# Editing a minibinder against a Fusobacterium antitoxin-domain protein

An isoleucine with leucines and lysines for neighbours marks a largely helical site on our target, an antitoxin epsilon/PezA domain-containing protein from Fusobacterium.

The target sequence, which may be one domain of the protein: MDSLYEVSQINEVNREGAAQILAKYRRYKENNNLKDGDNLVLDELENELVILYNSAFHPKTIKEAEKNENQLKLLHKIINKLTERK

The starting design, an 83-residue minibinder: SMSLDEFKDLAIEIIDRVLEKNGVPDIGIEISLLLQVGRSYDEVKDEYGDDADEYDVYEEVLKNLRKALAEAIREAKRERRRQ

Computed backbone of the complex, before any changes:
């Protein structure tokens, strides 16, 4: 059984990371005058970030928390690619 | 051996190169394909198990990416003809 304390530490880092990336993405939208609904792919991306942020309240195993960490890293690369190209 | 982070960078490079070569670079297509790569990795990893050879997982994900890329390119070229 995974340590609940260890899982909680990973989840806190993931939540903070997701919040930072979500804020970066939302700032990008504001700077480019983009609204919800303007681009469905971008709406999906934001939804994935919100889901990841919220999921940090629920994972009970290190495997689940690490899956969230992997997703966070991917979304970070995607957001960087988006903001660097525009 | 290649880390997952390095594999993600490889996937990004493959998508960029193939879309550019086919004349259909598009950030929305790239984002959609990268999200699919992430889901594919999770699905394949869960199916193969934690003790699977990491390169077998990567190979299956790349196979899935190739199919998704071909479909995205066909769709993108159809859209260009309508414009």
């Amino acid at each position: 059984m995974d340590s609940l304390y260890e899982v909680s530490q990973i989840n806190e880092v993931n939540r903070e990371g997701a919040a930072q990336i979500l804020a970066k993405y939302r700032r990008y939208k504001e700077n480019n005058n983009l609204k919800d609904g303007d681009n469905l792919v971008l709406d999906e991306l934001e939804n994935e970030l919100v889901i990841l942020y919220n999921s940090a309240f629920h994972p009970k195993t290190i495997k689940e928390a690490e899956k969230n960490e992997n997703q966070l890293k991917l979304l970070h690369k995607i957001i960087n690619k988006l903001t660097e190209r525009k | 051996s290649m880390s997952l982070d390095e594999f993600k960078d490889l996937a990004i490079e493959i998508i960029d190169r193939v879309l550019e070569k086919n004349g259909v670079p598009d950030i929305g297509i790239e984002i959609s394909l990268l999200l699919q790569v992430g889901r594919s990795y999770d699905e394949v990893k869960d199916e193969y198990g934690d003790d699977a050879d990491e390169y077998d997982v990567y190979e299956e994900v790349l196979k899935n990416l190739r199919k998704a890329l071909a479909e995205a390119i066909r769709e993108a070229k159809r859209e260009r003809r309508r414009q």

That isoleucine is the target's Ile78. The binder's second helix lies against it, while the first helix runs past the target's Asn70, Leu74, Lys77 and Lys81. Each round makes an edit to the best design so far and compares the result with that design. All structures and binding outcomes here come from computation, not from measurement.

Round 1. What does I12V do in the binder's first helix? Prediction: affinity is expected to be lower, and the starting design stays. Ile12 rests against the target's Lys77, whose long hydrocarbon stem offers a nonpolar surface beneath its charged tip. Valine is one carbon smaller and may not reach it, but the edited binder cannot be placed reliably enough to tell.

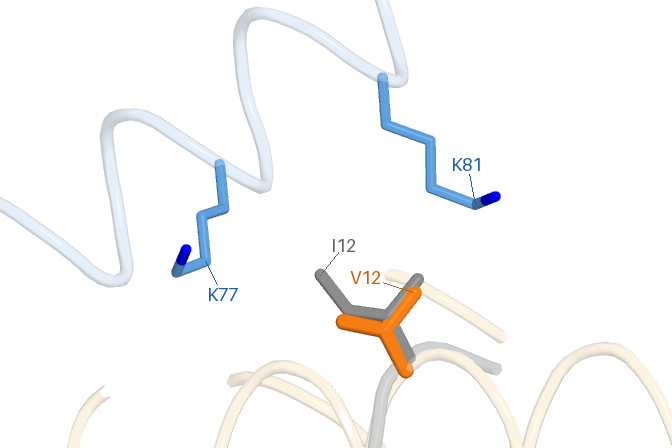
The I12V edit, with the old side chain in gray, the new one in orange and the target's Lys77 and Lys81 in blue. Here and below, any dashes link polar atoms that lie close in one sampled model; only those that persist from model to model count as bonds in the text.

Round 2. How does G28N fare in the second helix? Prediction: this design is predicted to bind far better and becomes the best design so far. Gly28, having no side chain, only grazes the target's Val41. Asn28 settles against that valine and forms a hydrogen bond with Asn39 in a target loop. These contacts probably account for the gain, and replacing a flexible glycine may also steady the helix.

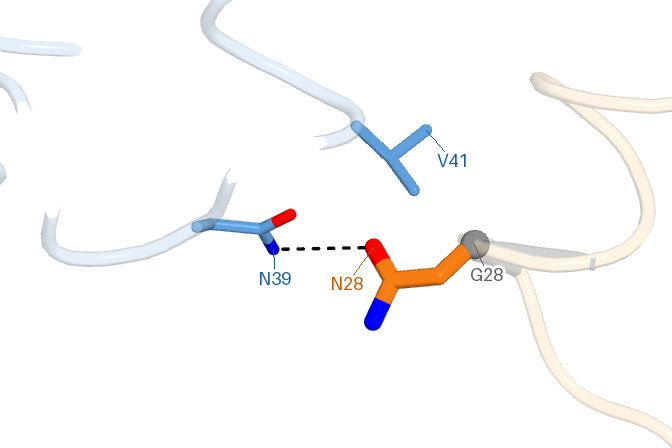
G28N beside the target's Asn39 and Val41.

Round 3. What comes of S32A, one turn further along? Prediction: the edit is expected to be neutral and is not kept. Ser32 just brushes the target's Val41, whereas Ala32 makes fuller contact. A methyl group suits a valine neighbour, but the added contact is apparently too small to matter.

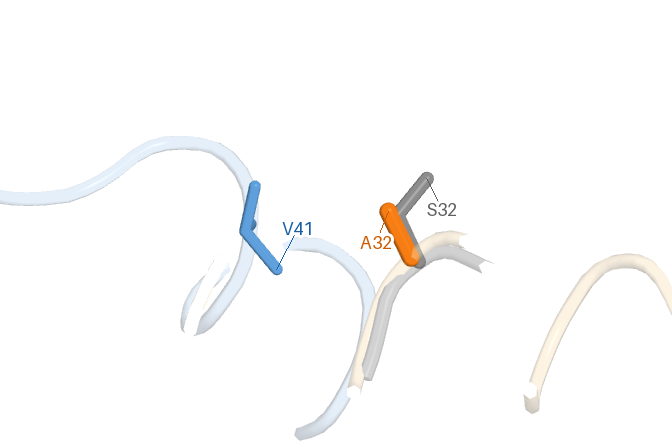
S32A next to the target's Val41.

Round 4. What happens with L35F in the second helix? Prediction: the variant is far inferior by the score, so leucine stays. Leu35 nestles against the target's Glu44, Leu45 and Ile78. With phenylalanine, no dependable bound arrangement emerges. The broad, rigid ring may be a poor fit for a space that accommodates a branched chain.

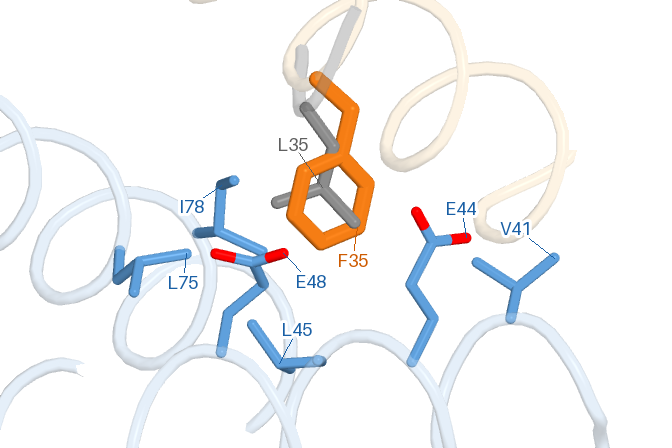
L35F among the target's Val41, Glu44, Leu45, Glu48, Leu75 and Ile78.

Round 5. Does D46N, late in the second helix, change anything? Prediction: computed affinity is about the same, and the edit is set aside. Asp46 forms a salt bridge with the target's Lys67, while the uncharged asparagine has no lasting contact with the target. The bridge seems to be worth little, as is common when water competes for both charges.

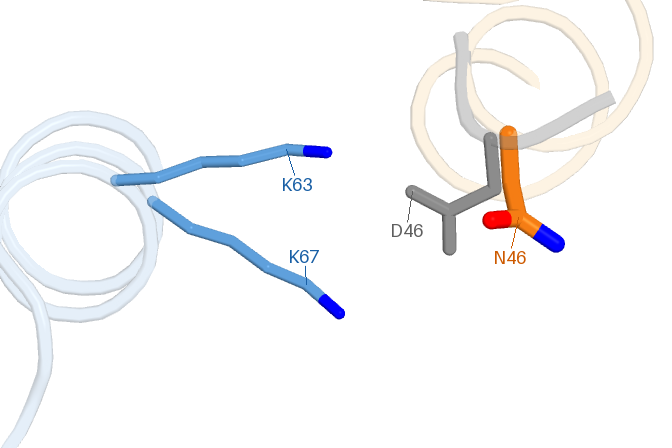
D46N with the target's Lys63 and Lys67.

Round 6. What is the effect of D5P, early in the first helix? Prediction: it is modelled as strongly deleterious and is dropped. Asp5 makes a salt bridge with the target's Lys77, but Pro5 only skims that lysine and Lys73. Elsewhere, the binder's Asp50 gains contact with the target's Lys63. Proline removes the charge and also constrains the backbone, so either effect could be responsible.

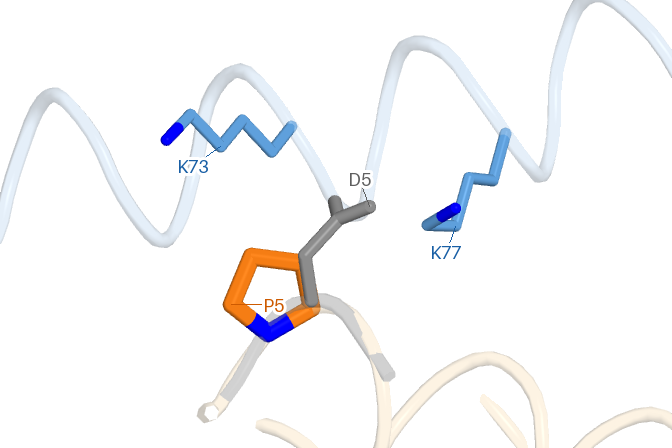
D5P near the target's Lys73 and Lys77.

Round 7. How does D46Y compare? Prediction: it is level by the score with the best design so far, which keeps its aspartate. Tyrosine gives up the salt bridge to the target's Lys67 and finds no stable partner in exchange. That such a large ring is tolerated suggests there is open space around this position.

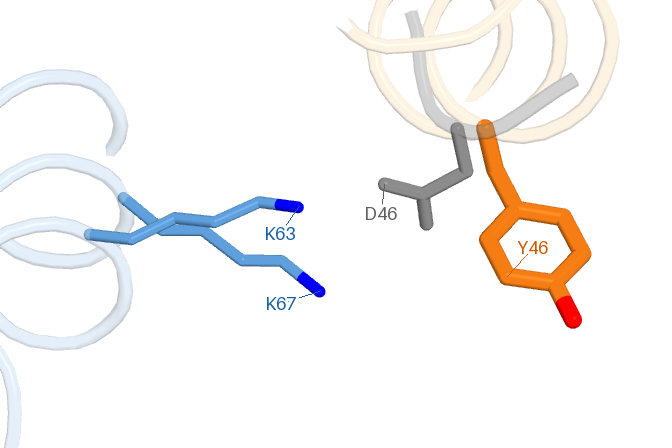
D46Y alongside the target's Lys63 and Lys67.

Round 8. What about D46E at the same spot? Prediction: the variant is expected to bind about equally well and is not adopted. Glutamate keeps the negative charge on a longer side chain, yet it does not hold the bridge to the target's Lys67 or settle anywhere else. With amide, aromatic and acidic replacements all behaving alike, binder position 46 appears to contribute little.

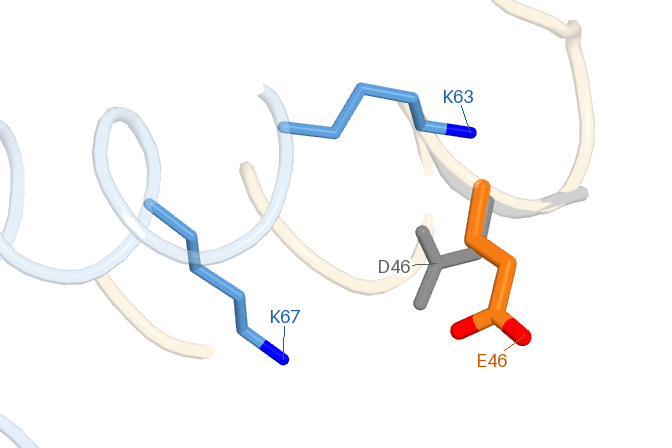
D46E shown with the target's Lys63 and Lys67.

Round 9. Where does D16E, in the first helix, leave the design? Prediction: modelled affinity is essentially unchanged, so Asp16 remains. Both aspartate and glutamate form a salt bridge with the target's Lys81. A flexible lysine can presumably adjust to either length of acid.

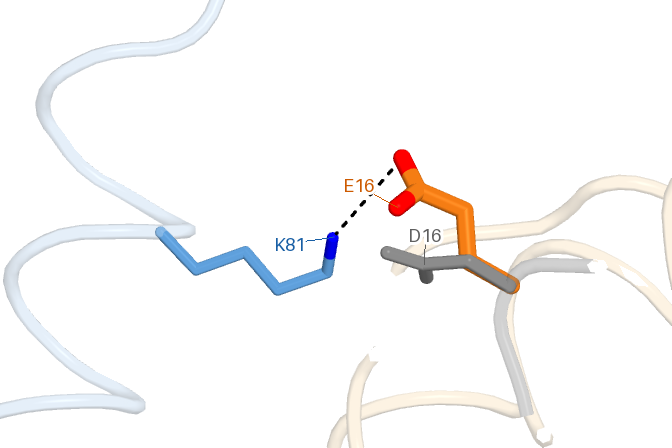
D16E and the target's Lys81.

Round 10. What follows from K8Q in the first helix? Prediction: computed affinity is higher, making G28N+K8Q the best design so far. Like the lysine it replaces, Gln8 hydrogen-bonds to the backbone of the target's Asn70 and lies against Leu74 and Lys77, so the contacts do not explain the gain. One plausible reason is that glutamine does the same job without bringing a positive charge near the target's Lys73 and Lys77.

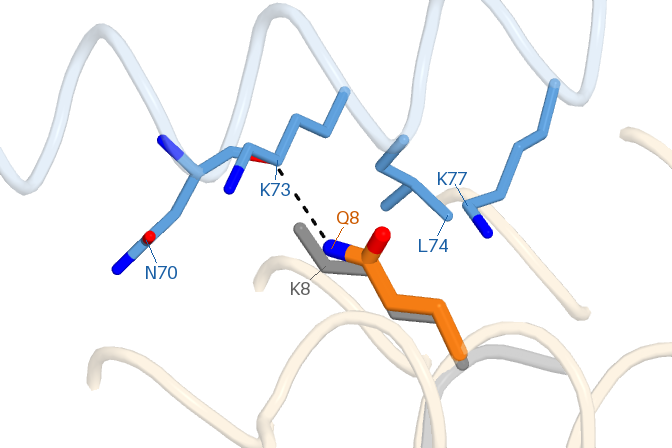
K8Q with the target's Asn70, Lys73, Leu74 and Lys77.

Round 11. How does the neighbouring edit D9T turn out? Prediction: it is computed to be neutral and is left out. Asp9 has a salt bridge to the target's Lys77, which Thr9 scarcely reaches, and the binder's Ile27 also loses contact with the target's Leu82. Neither loss seems costly, perhaps in part because the binder's Asp5 still offers that lysine an opposite charge.

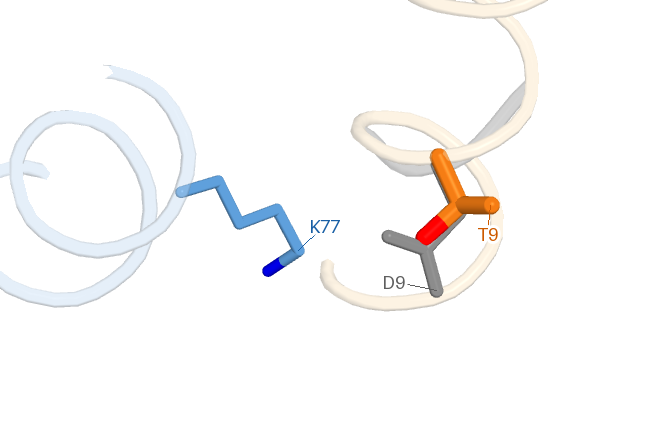
D9T beside the target's Lys77.

Round 12. What does L35F do now that K8Q is present? Prediction: the design is expected to bind far worse, and Leu35 is retained. This time the contacts can be read. Phe35 still meets the target's Glu44 and Leu45 and adds Glu48 and Leu75, but it leaves Ile78. The binder's Ile27 and Ile31 also part from the target's Leu82 and Leu45, respectively. The ring seems to gain its new neighbours at the expense of a close fit between the helices.

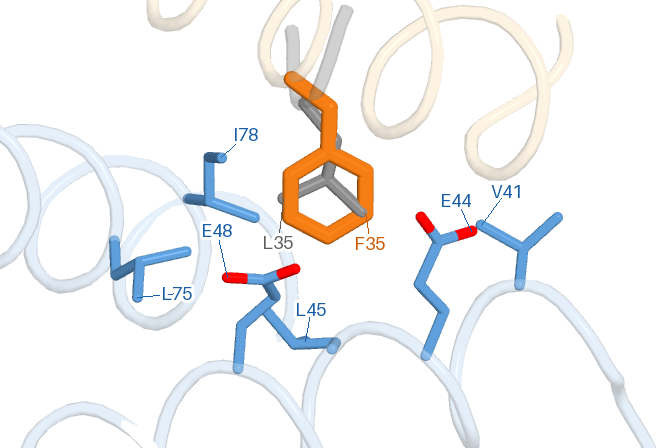
L35F with the target's Val41, Glu44, Leu45, Glu48, Leu75 and Ile78.

Round 13. What happens one residue earlier, with L34F? Prediction: modelled affinity is much lower, and the edit is discarded. Leu34 sits against the target's Ile78. Phe34 keeps that contact and extends to Lys81, while the binder's Ile27 comes away from the target's Leu82. The same loss is harmless in round 11, so the contacts alone leave the drop unexplained, though crowding by the ring is a reasonable guess.

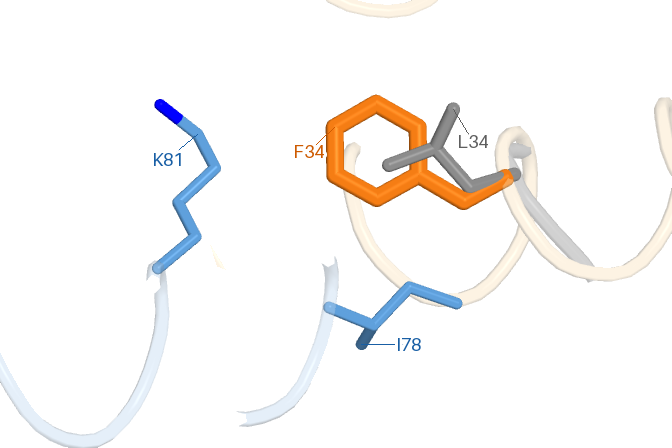
L34F next to the target's Ile78 and Lys81.

Round 14. And how does L34E fare? Prediction: by the score it is greatly inferior, so Leu34 stays. Glutamate loses the target's Ile78 and makes no persistent contact in its place. The binder shifts, separating its Ile27 from the target's Lys81 and Leu82, and its Asn28 from the target's Val41. Burying a charge against isoleucine is probably too costly, even with lysines nearby. Taken with L34F, this suggests that both shape and nonpolar character matter here.

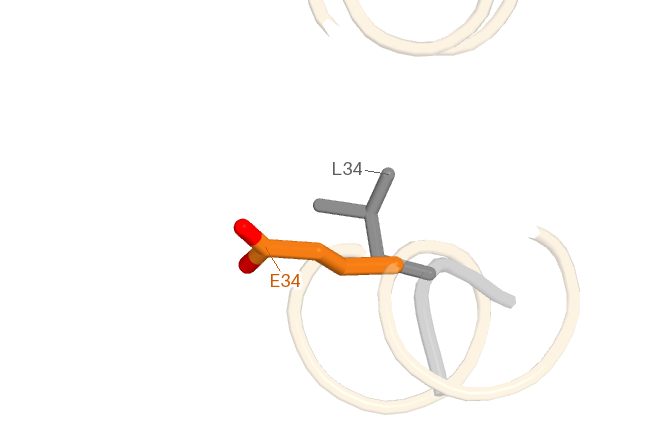
L34E, with the previous binder superimposed on the new pose and no target residue near enough to draw.

Round 15. What results from D42T in the second helix? Prediction: the edit is expected to be neutral and is not carried forward. Asp42 leans on the target's Lys67, whereas Thr42 has no consistent partner. The binder's Ser32 and Asp50 pick up contacts with the target's Val41 and Lys63, respectively. These may offset the loss, or contact with Lys67 may simply matter little, as the edits at position 46 suggest.

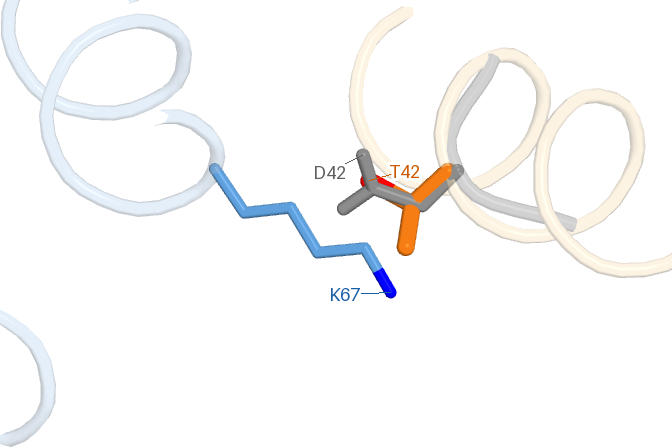
D42T near the target's Lys67.

Round 16. What does I27L do in the second helix? Prediction: computed affinity stays about where it is, and isoleucine is kept. Ile27 spans the target's Lys81, Leu82 and Arg85, while Leu27 holds only Leu82. The binder's Ile31 also loses the target's Leu45, but Ile12 and Ser32 gain contacts with the target's Lys81 and Val41, respectively. Swapping these equally sized side chains appears to redistribute the packing with little net effect.

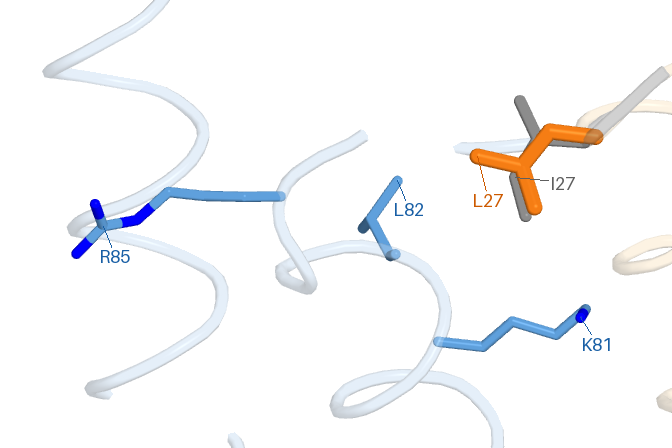
I27L with the target's Lys81, Leu82 and Arg85.

The best design overall is G28N+K8Q. It is predicted to bind far better than the starting design, and its interface is modelled with confidence.

Its sequence: SMSLDEFQDLAIEIIDRVLEKNGVPDINIEISLLLQVGRSYDEVKDEYGDDADEYDVYEEVLKNLRKALAEAIREAKRERRRQ

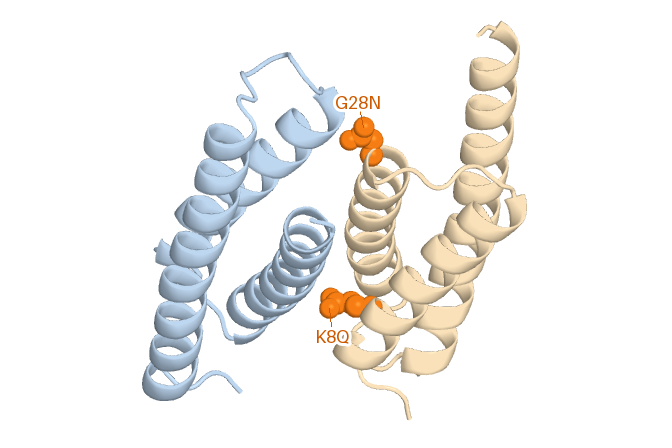
The whole final complex, with the target in pale blue, the binder in pale orange and the side chains changed by G28N+K8Q as orange spheres.

So what does this target want from a binder? The predictions favor an aliphatic core, with the binder's Ile27, Ile31, Leu34 and Leu35 covering the target's Val41, Leu45, Ile78 and Leu82. Leucine is preferred over everything tried at positions 34 and 35, while position 27 accepts isoleucine or leucine. Beside this core, asparagine at binder position 28 gives the largest predicted gain, reaching the target's Asn39 and Val41.

Along the first helix, the predictions favor side chains that complement the target's lysines: aspartate at position 5, uncharged glutamine over lysine at 8, and isoleucine over valine at 12. Either acid serves at 16. Not every charged contact appears essential, since the binder's Asp9, Asp42 and Asp46 can each be replaced with little predicted effect.

The edits to avoid, according to the predictions, are above all phenylalanine at binder position 34 or 35, glutamate at 34 and proline at 5. They point toward a snug, nonpolar fit around the target's Ile78, with polar and acidic side chains around the rim.